Changing a nanobody against a YgjP-like metallopeptidase domain

The target is a YgjP-like metallopeptidase domain-containing protein from Actinomycetes: MPALISKWEQKLDLKVPRWSIRRMKTKWGSCNRETRHIWINVELAKKHPDCLEYILVHEMTHYLERNHGERFTTLMDGFMPDWRSRRDQLNDAPLAEEDWEQRRA

The starting nanobody, numbered sequentially rather than by an antibody scheme: EVQLVESGGGLVQAGGSLRLSCAASGSTVSNNFVGWYRQAPGKQRVVVASITKAGFIEYSNSVKGRFTISRDNAKNTVYLQMNSLKPEDTAVYYCWLFIRGRGIYWGQGTQVTVSS

Every structure and effect on binding described here comes from computation, not experiment.

1. Q: The binder's CDR3 residue I104 rests against target R71 and T74. Is I104->Y predicted to disrupt association? A: Yes, severely. No reliable bound structure emerges, perhaps because the tyrosine ring fits poorly against this helix.

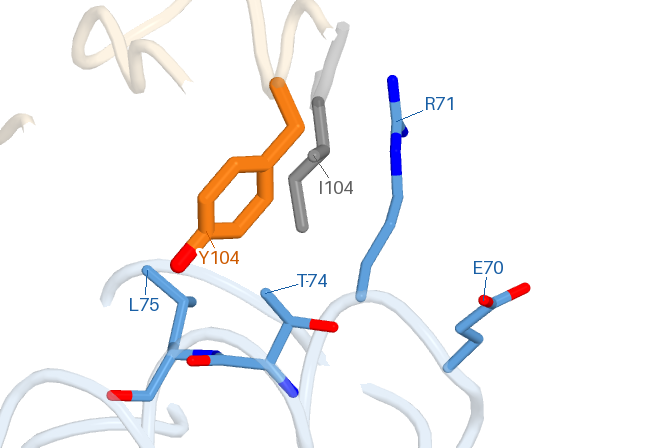
I104->Y near target R71 and T74, with the old side chain gray, the new one orange and target residues blue. Throughout, dashed lines are the polar contacts of just the one model drawn; the discussion ignores those that don't recur across predictions.

2. Q: In CDR2, S50 sits against target G78 and hydrogen-bonds to its backbone. Is S50->L predicted to bind better, worse or the same as the current lead? A: Worse. The binder's placement becomes uncertain. Leucine cannot make that bond and may crowd the helix.

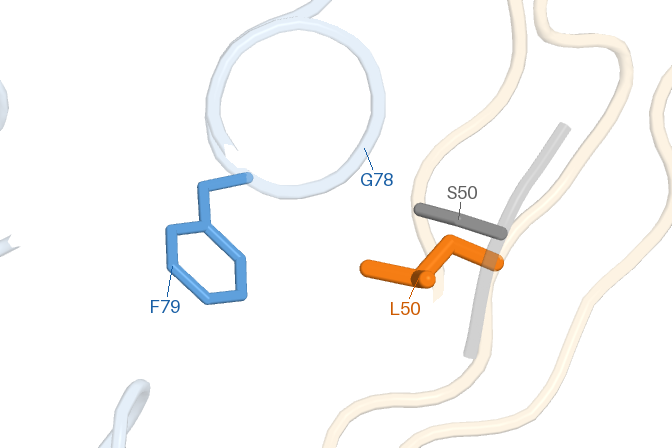
S50->L near target G78 and F79.

3. Q: CDR2's T52 hydrogen-bonds to the backbone of target K11. Is the interaction likely to be reinforced by T52->H? A: No, likely undermined. Histidine keeps that bond, adds one to the target's G78 backbone and touches F79, so the contacts don't explain the loss.

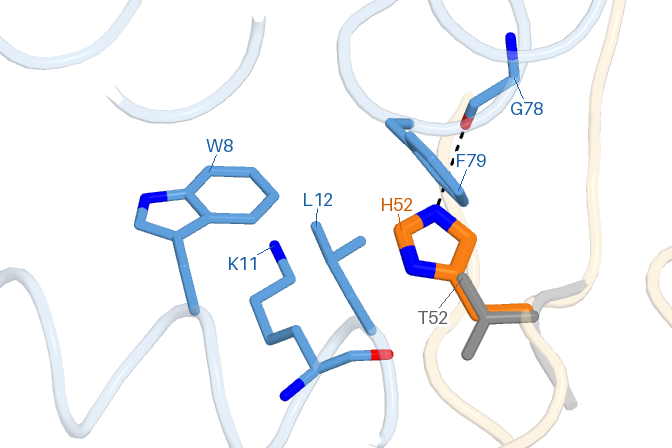
T52->H near target K11, G78 and F79.

4. Q: CDR2's F56 leans on target K11, while CDR3's G103 grazes target R71. What is the modelled impact of F56->M with G103->F? A: Predicted binding strength falls sharply. No dependable complex forms in the model, and this design cannot separate the two changes.

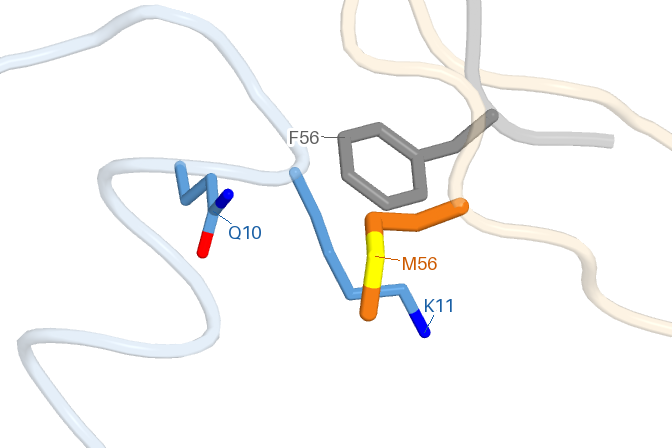
F56->M near target Q10 and K11.

5. Q: CDR2's E58 forms a salt bridge with target K11 and touches P81. What is the expected effect of E58->P? A: It is expected to enhance binding, and joins the current lead. Proline keeps the P81 contact but loses the bridge, and binder K53 loses its own with target D13. However, binder T52 now reaches target F79, and binder F56 reaches target W8. Closer nonpolar packing may outweigh exposed charge pairs.

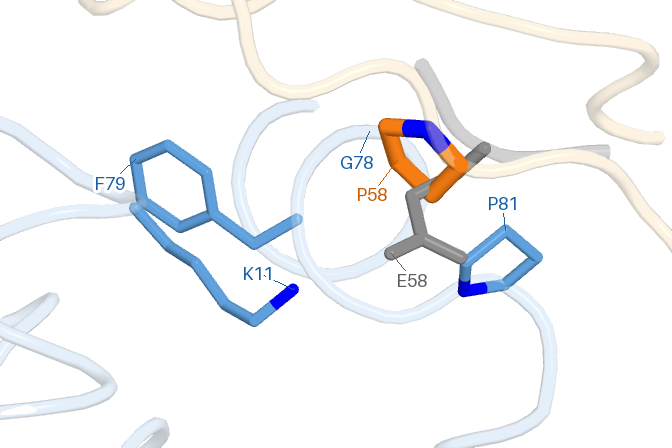
E58->P near target K11 and P81.

6. Q: CDR3's R100 touches target L64 and lies near the like-charged R36. Does predicted binding get worse or better with R100->L? A: Most likely neither, so R100 stays. Leucine removes the charge but only skims L64, and the two effects may cancel.

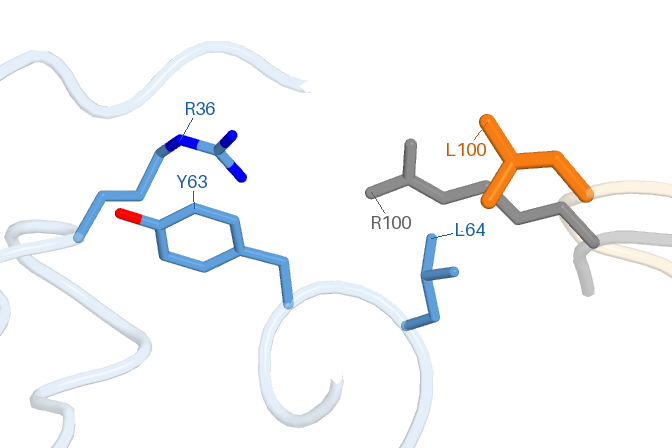
R100->L near target R36 and L64.

7. Q: CDR1's F33 covers target L75, G78 and F79. Is F33->Y predicted to disrupt association? A: Yes, association suffers. Tyrosine hydrogen-bonds to the target's L12 backbone and touches L64 and F79, but leaves L75 and G78. Binder F98 also gains target E65. The longer side chain may sit awkwardly in this hydrophobic patch.

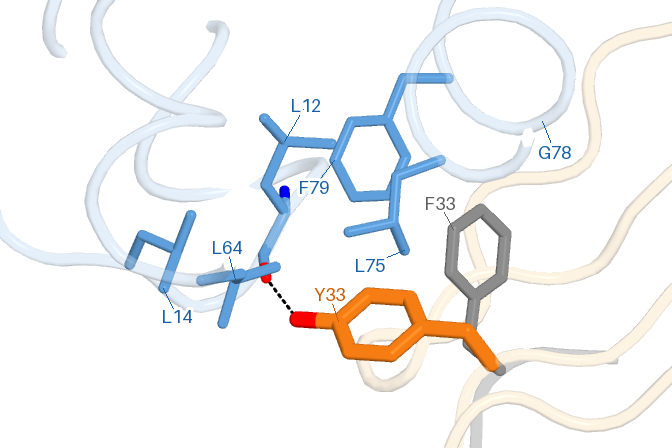
F33->Y near target L12, L64, L75 and F79.

8. Q: S50 hydrogen-bonds to the backbone of target G78. How is S50->N predicted to compare with the current lead? A: Much worse. Asparagine touches G78 without that bond. Binder F33 and T52 lose target L75 and F79 respectively, despite new polar contacts from binder Y37 and K53. Like leucine, asparagine may be too large here.

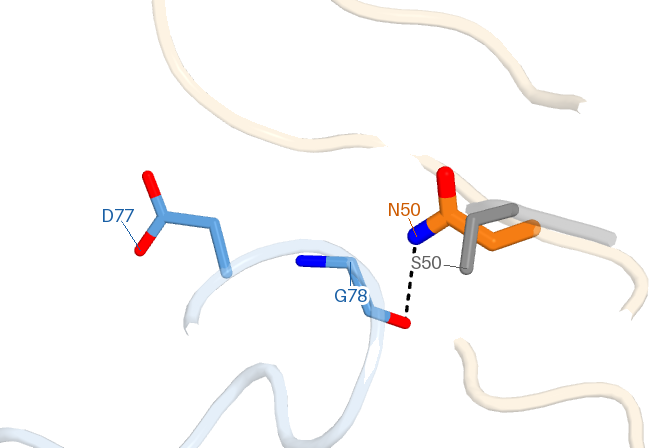
S50->N near target D77 and G78.

9. Q: I104 lies against target R71 and T74. Is I104->W likely to reinforce the interaction? A: No, it likely weakens it. Tryptophan keeps both contacts and adds target L75. The contacts offer no explanation, though the tyrosine result also suggests that rings suit this spot poorly.

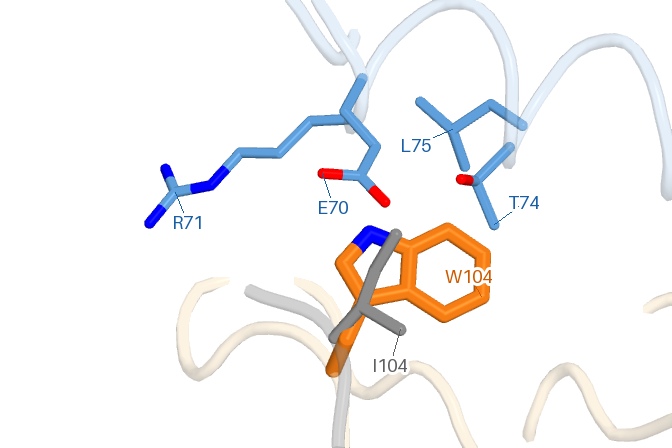
I104->W near target R71, T74 and L75.

10. Q: F56 now rests on target W8 and K11. What is the modelled impact of F56->Q? A: Predicted binding strength drops steeply. Glutamine hydrogen-bonds to K11 but loses W8, and binder T52 loses its bond to the K11 backbone. A polar amide seems a poor substitute for a ring beside tryptophan and lysine's hydrocarbon stem.

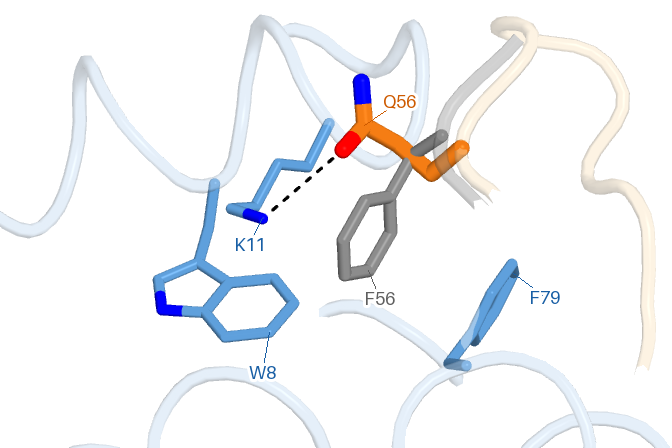
F56->Q near target W8 and K11.

11. Q: CDR2's Y59 only brushes target P81. What is the expected effect of Y59->G? A: It is expected to diminish binding greatly. The model finds no convincing placement. So light a contact cannot explain this; tyrosine may instead support the nanobody's own structure.

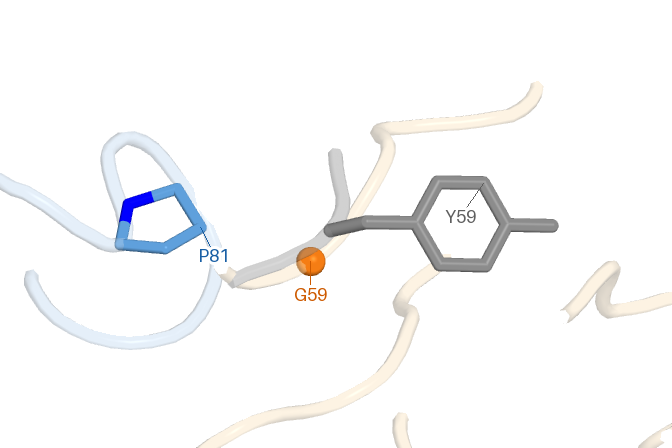
Y59->G near target P81.

12. Q: I104 contacts target R71 and T74. Does predicted binding get worse or better with I104->K? A: Far worse, most likely. Lysine forms a salt bridge with target E70 and a hydrogen bond to T74, but leaves R71, and binder Y37 loses its packing against T74. These polar gains apparently cannot replace compact nonpolar contact.

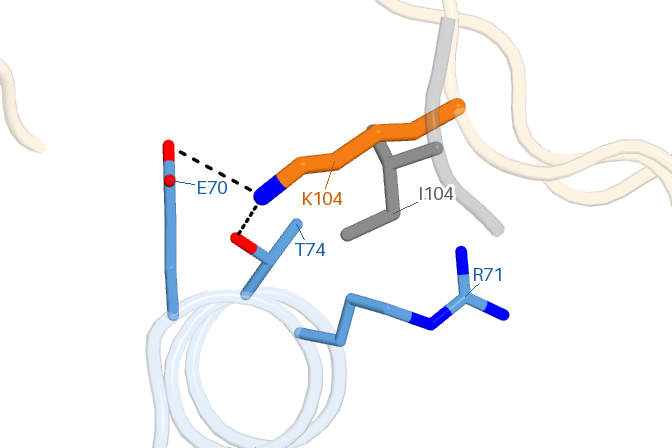
I104->K near target E70, R71 and T74.

13. Q: F56 lies against target W8 and K11. Is F56->M on its own predicted to disrupt association? A: Yes, association weakens. Methionine keeps both contacts and adds target F79, but a flexible chain may fit less snugly than a flat ring.

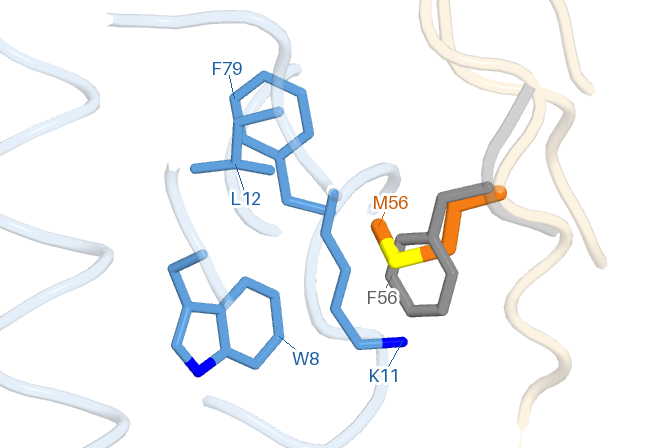
F56->M near target W8, K11 and F79.

14. Q: F56 touches target W8 and K11, and CDR3's F98 touches target L75. Is F56->V with F98->N predicted to be better, worse or the same? A: Much worse. No trustworthy bound structure results. Both changes remove an aromatic ring from the interface, and either could be responsible.

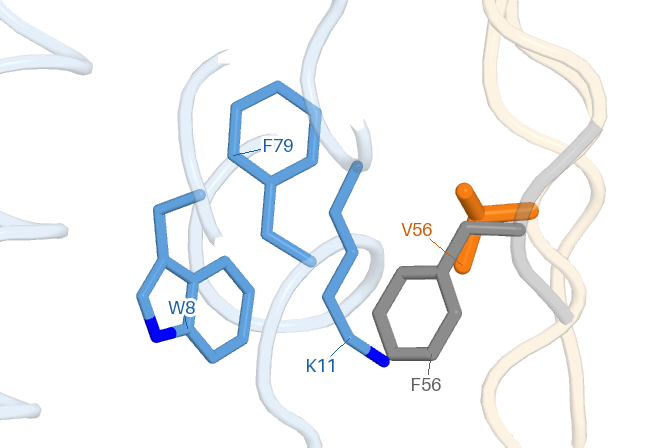
F56->V near target W8 and K11.

15. Q: F98 sits against target L75. Is the interaction likely to be reinforced by F98->Y? A: Yes, likely reinforced, and the change enters the current lead. Tyrosine keeps L75, adds packing against target L64 and E65, and hydrogen-bonds to E65 and the L64 backbone. The hydroxyl probably helps because it finds partners while the ring keeps its hydrophobic contact.

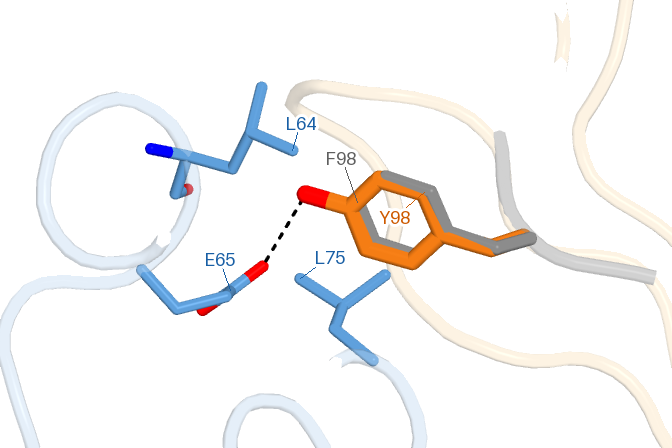
F98->Y near target L64, E65 and L75.

16. Q: CDR2's A54 touches target D13, and I104 touches target R71 and T74. What is the modelled impact of A54->G with I104->L? A: Predicted binding strength increases, and both changes are kept. Glycine only skims target Q10 through D13, leucine retains isoleucine's contacts, and binder R100 loses a hydrogen bond to the target's Y63 backbone. The contacts don't explain the gain, and neither change can be credited alone.

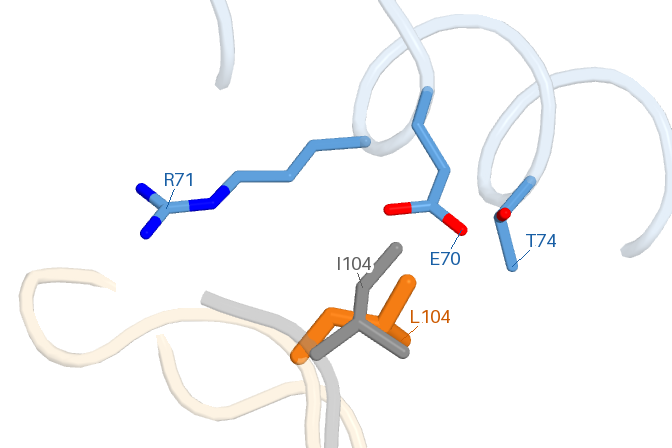
I104->L near target E70, R71 and T74.

17. Q: The binder's P58 rests on target P81. What is the expected effect of P58->I? A: It is expected to diminish binding sharply. Isoleucine keeps P81 and adds target F79, while binder K53 gains target D13. But binder T52 loses F79, and binder F56 trades target W8 for Q10. The packing that arrived with proline disappears, suggesting that its shape matters more than hydrophobicity alone.

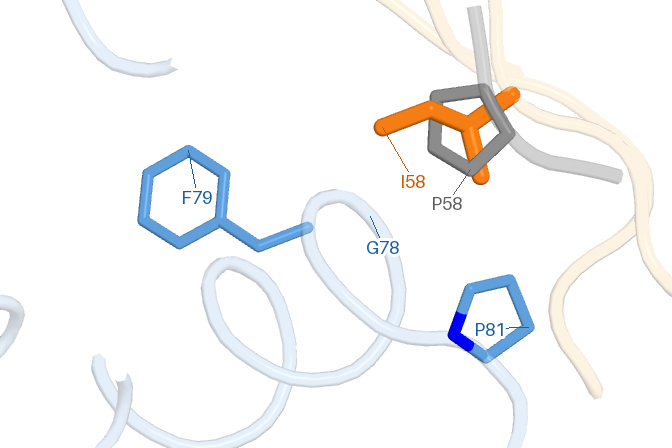
P58->I near target F79 and P81.

18. Q: F33 contacts target L75, G78 and F79. Does predicted binding get worse or better with F33->N? A: Better, most likely, and the change is kept. Asparagine still touches L75 and F79, binder K53 regains its salt bridge with target D13, and binder L104 reaches target E70. Since the larger tyrosine fared worse, a smaller residue may let the surrounding surfaces settle together.

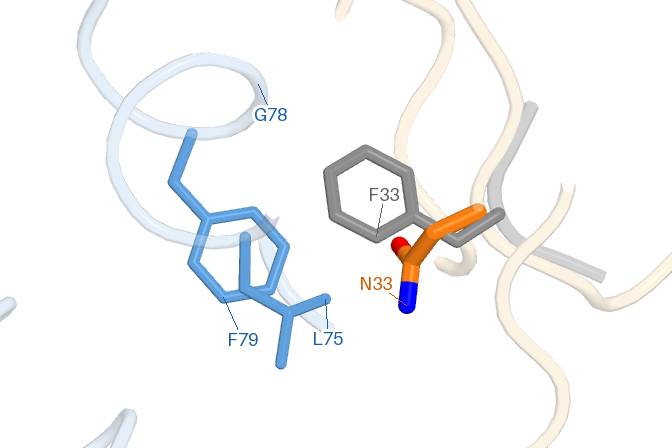
F33->N near target L75, G78 and F79.

The best design overall carries F33->N, A54->G, E58->P, F98->Y and I104->L, and is predicted to bind far better than the start, with a confidently modelled interface: EVQLVESGGGLVQAGGSLRLSCAASGSTVSNNNVGWYRQAPGKQRVVVASITKGGFIPYSNSVKGRFTISRDNAKNTVYLQMNSLKPEDTAVYYCWLYIRGRGLYWGQGTQVTVSS

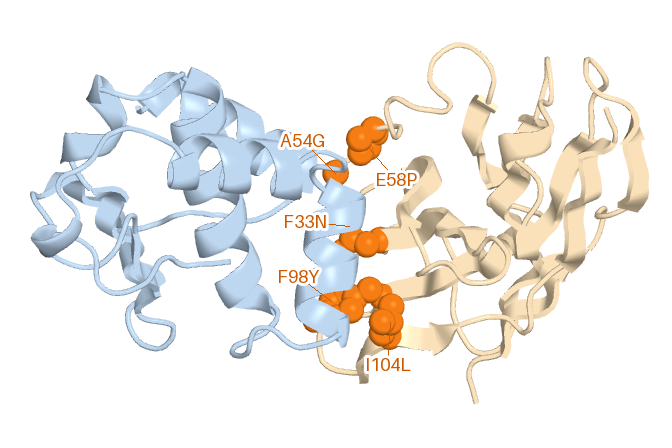
The final complex, with the target pale blue, the binder pale orange and side chains that differ from the start as orange spheres.

What does this target want? The predictions favor a close fit along its helix around T74 to F79. Binder Y37, V47, W96 and W106 line this region, though none was varied. Small S50 hydrogen-bonds to the target's G78 backbone, and asparagine is preferred to an aromatic ring at binder position 33. Position 104 favors a compact aliphatic side chain against target R71 and T74, although leucine was only tested together with G54.

On one side, the predictions favor binder T52 against the target's K11 backbone, F56 against target W8 and K11, and P58 against target P81. On the other, binder Y98 combines packing on target L75 with hydrogen bonds to L64 and E65.

The predictions argue against enlarging binder positions 33, 50 or 52, placing rings or lysine at 104, removing the rings at 56 or 59, and swapping P58 for isoleucine. Extra hydrogen bonds or salt bridges appear to offer little when they cost existing packing.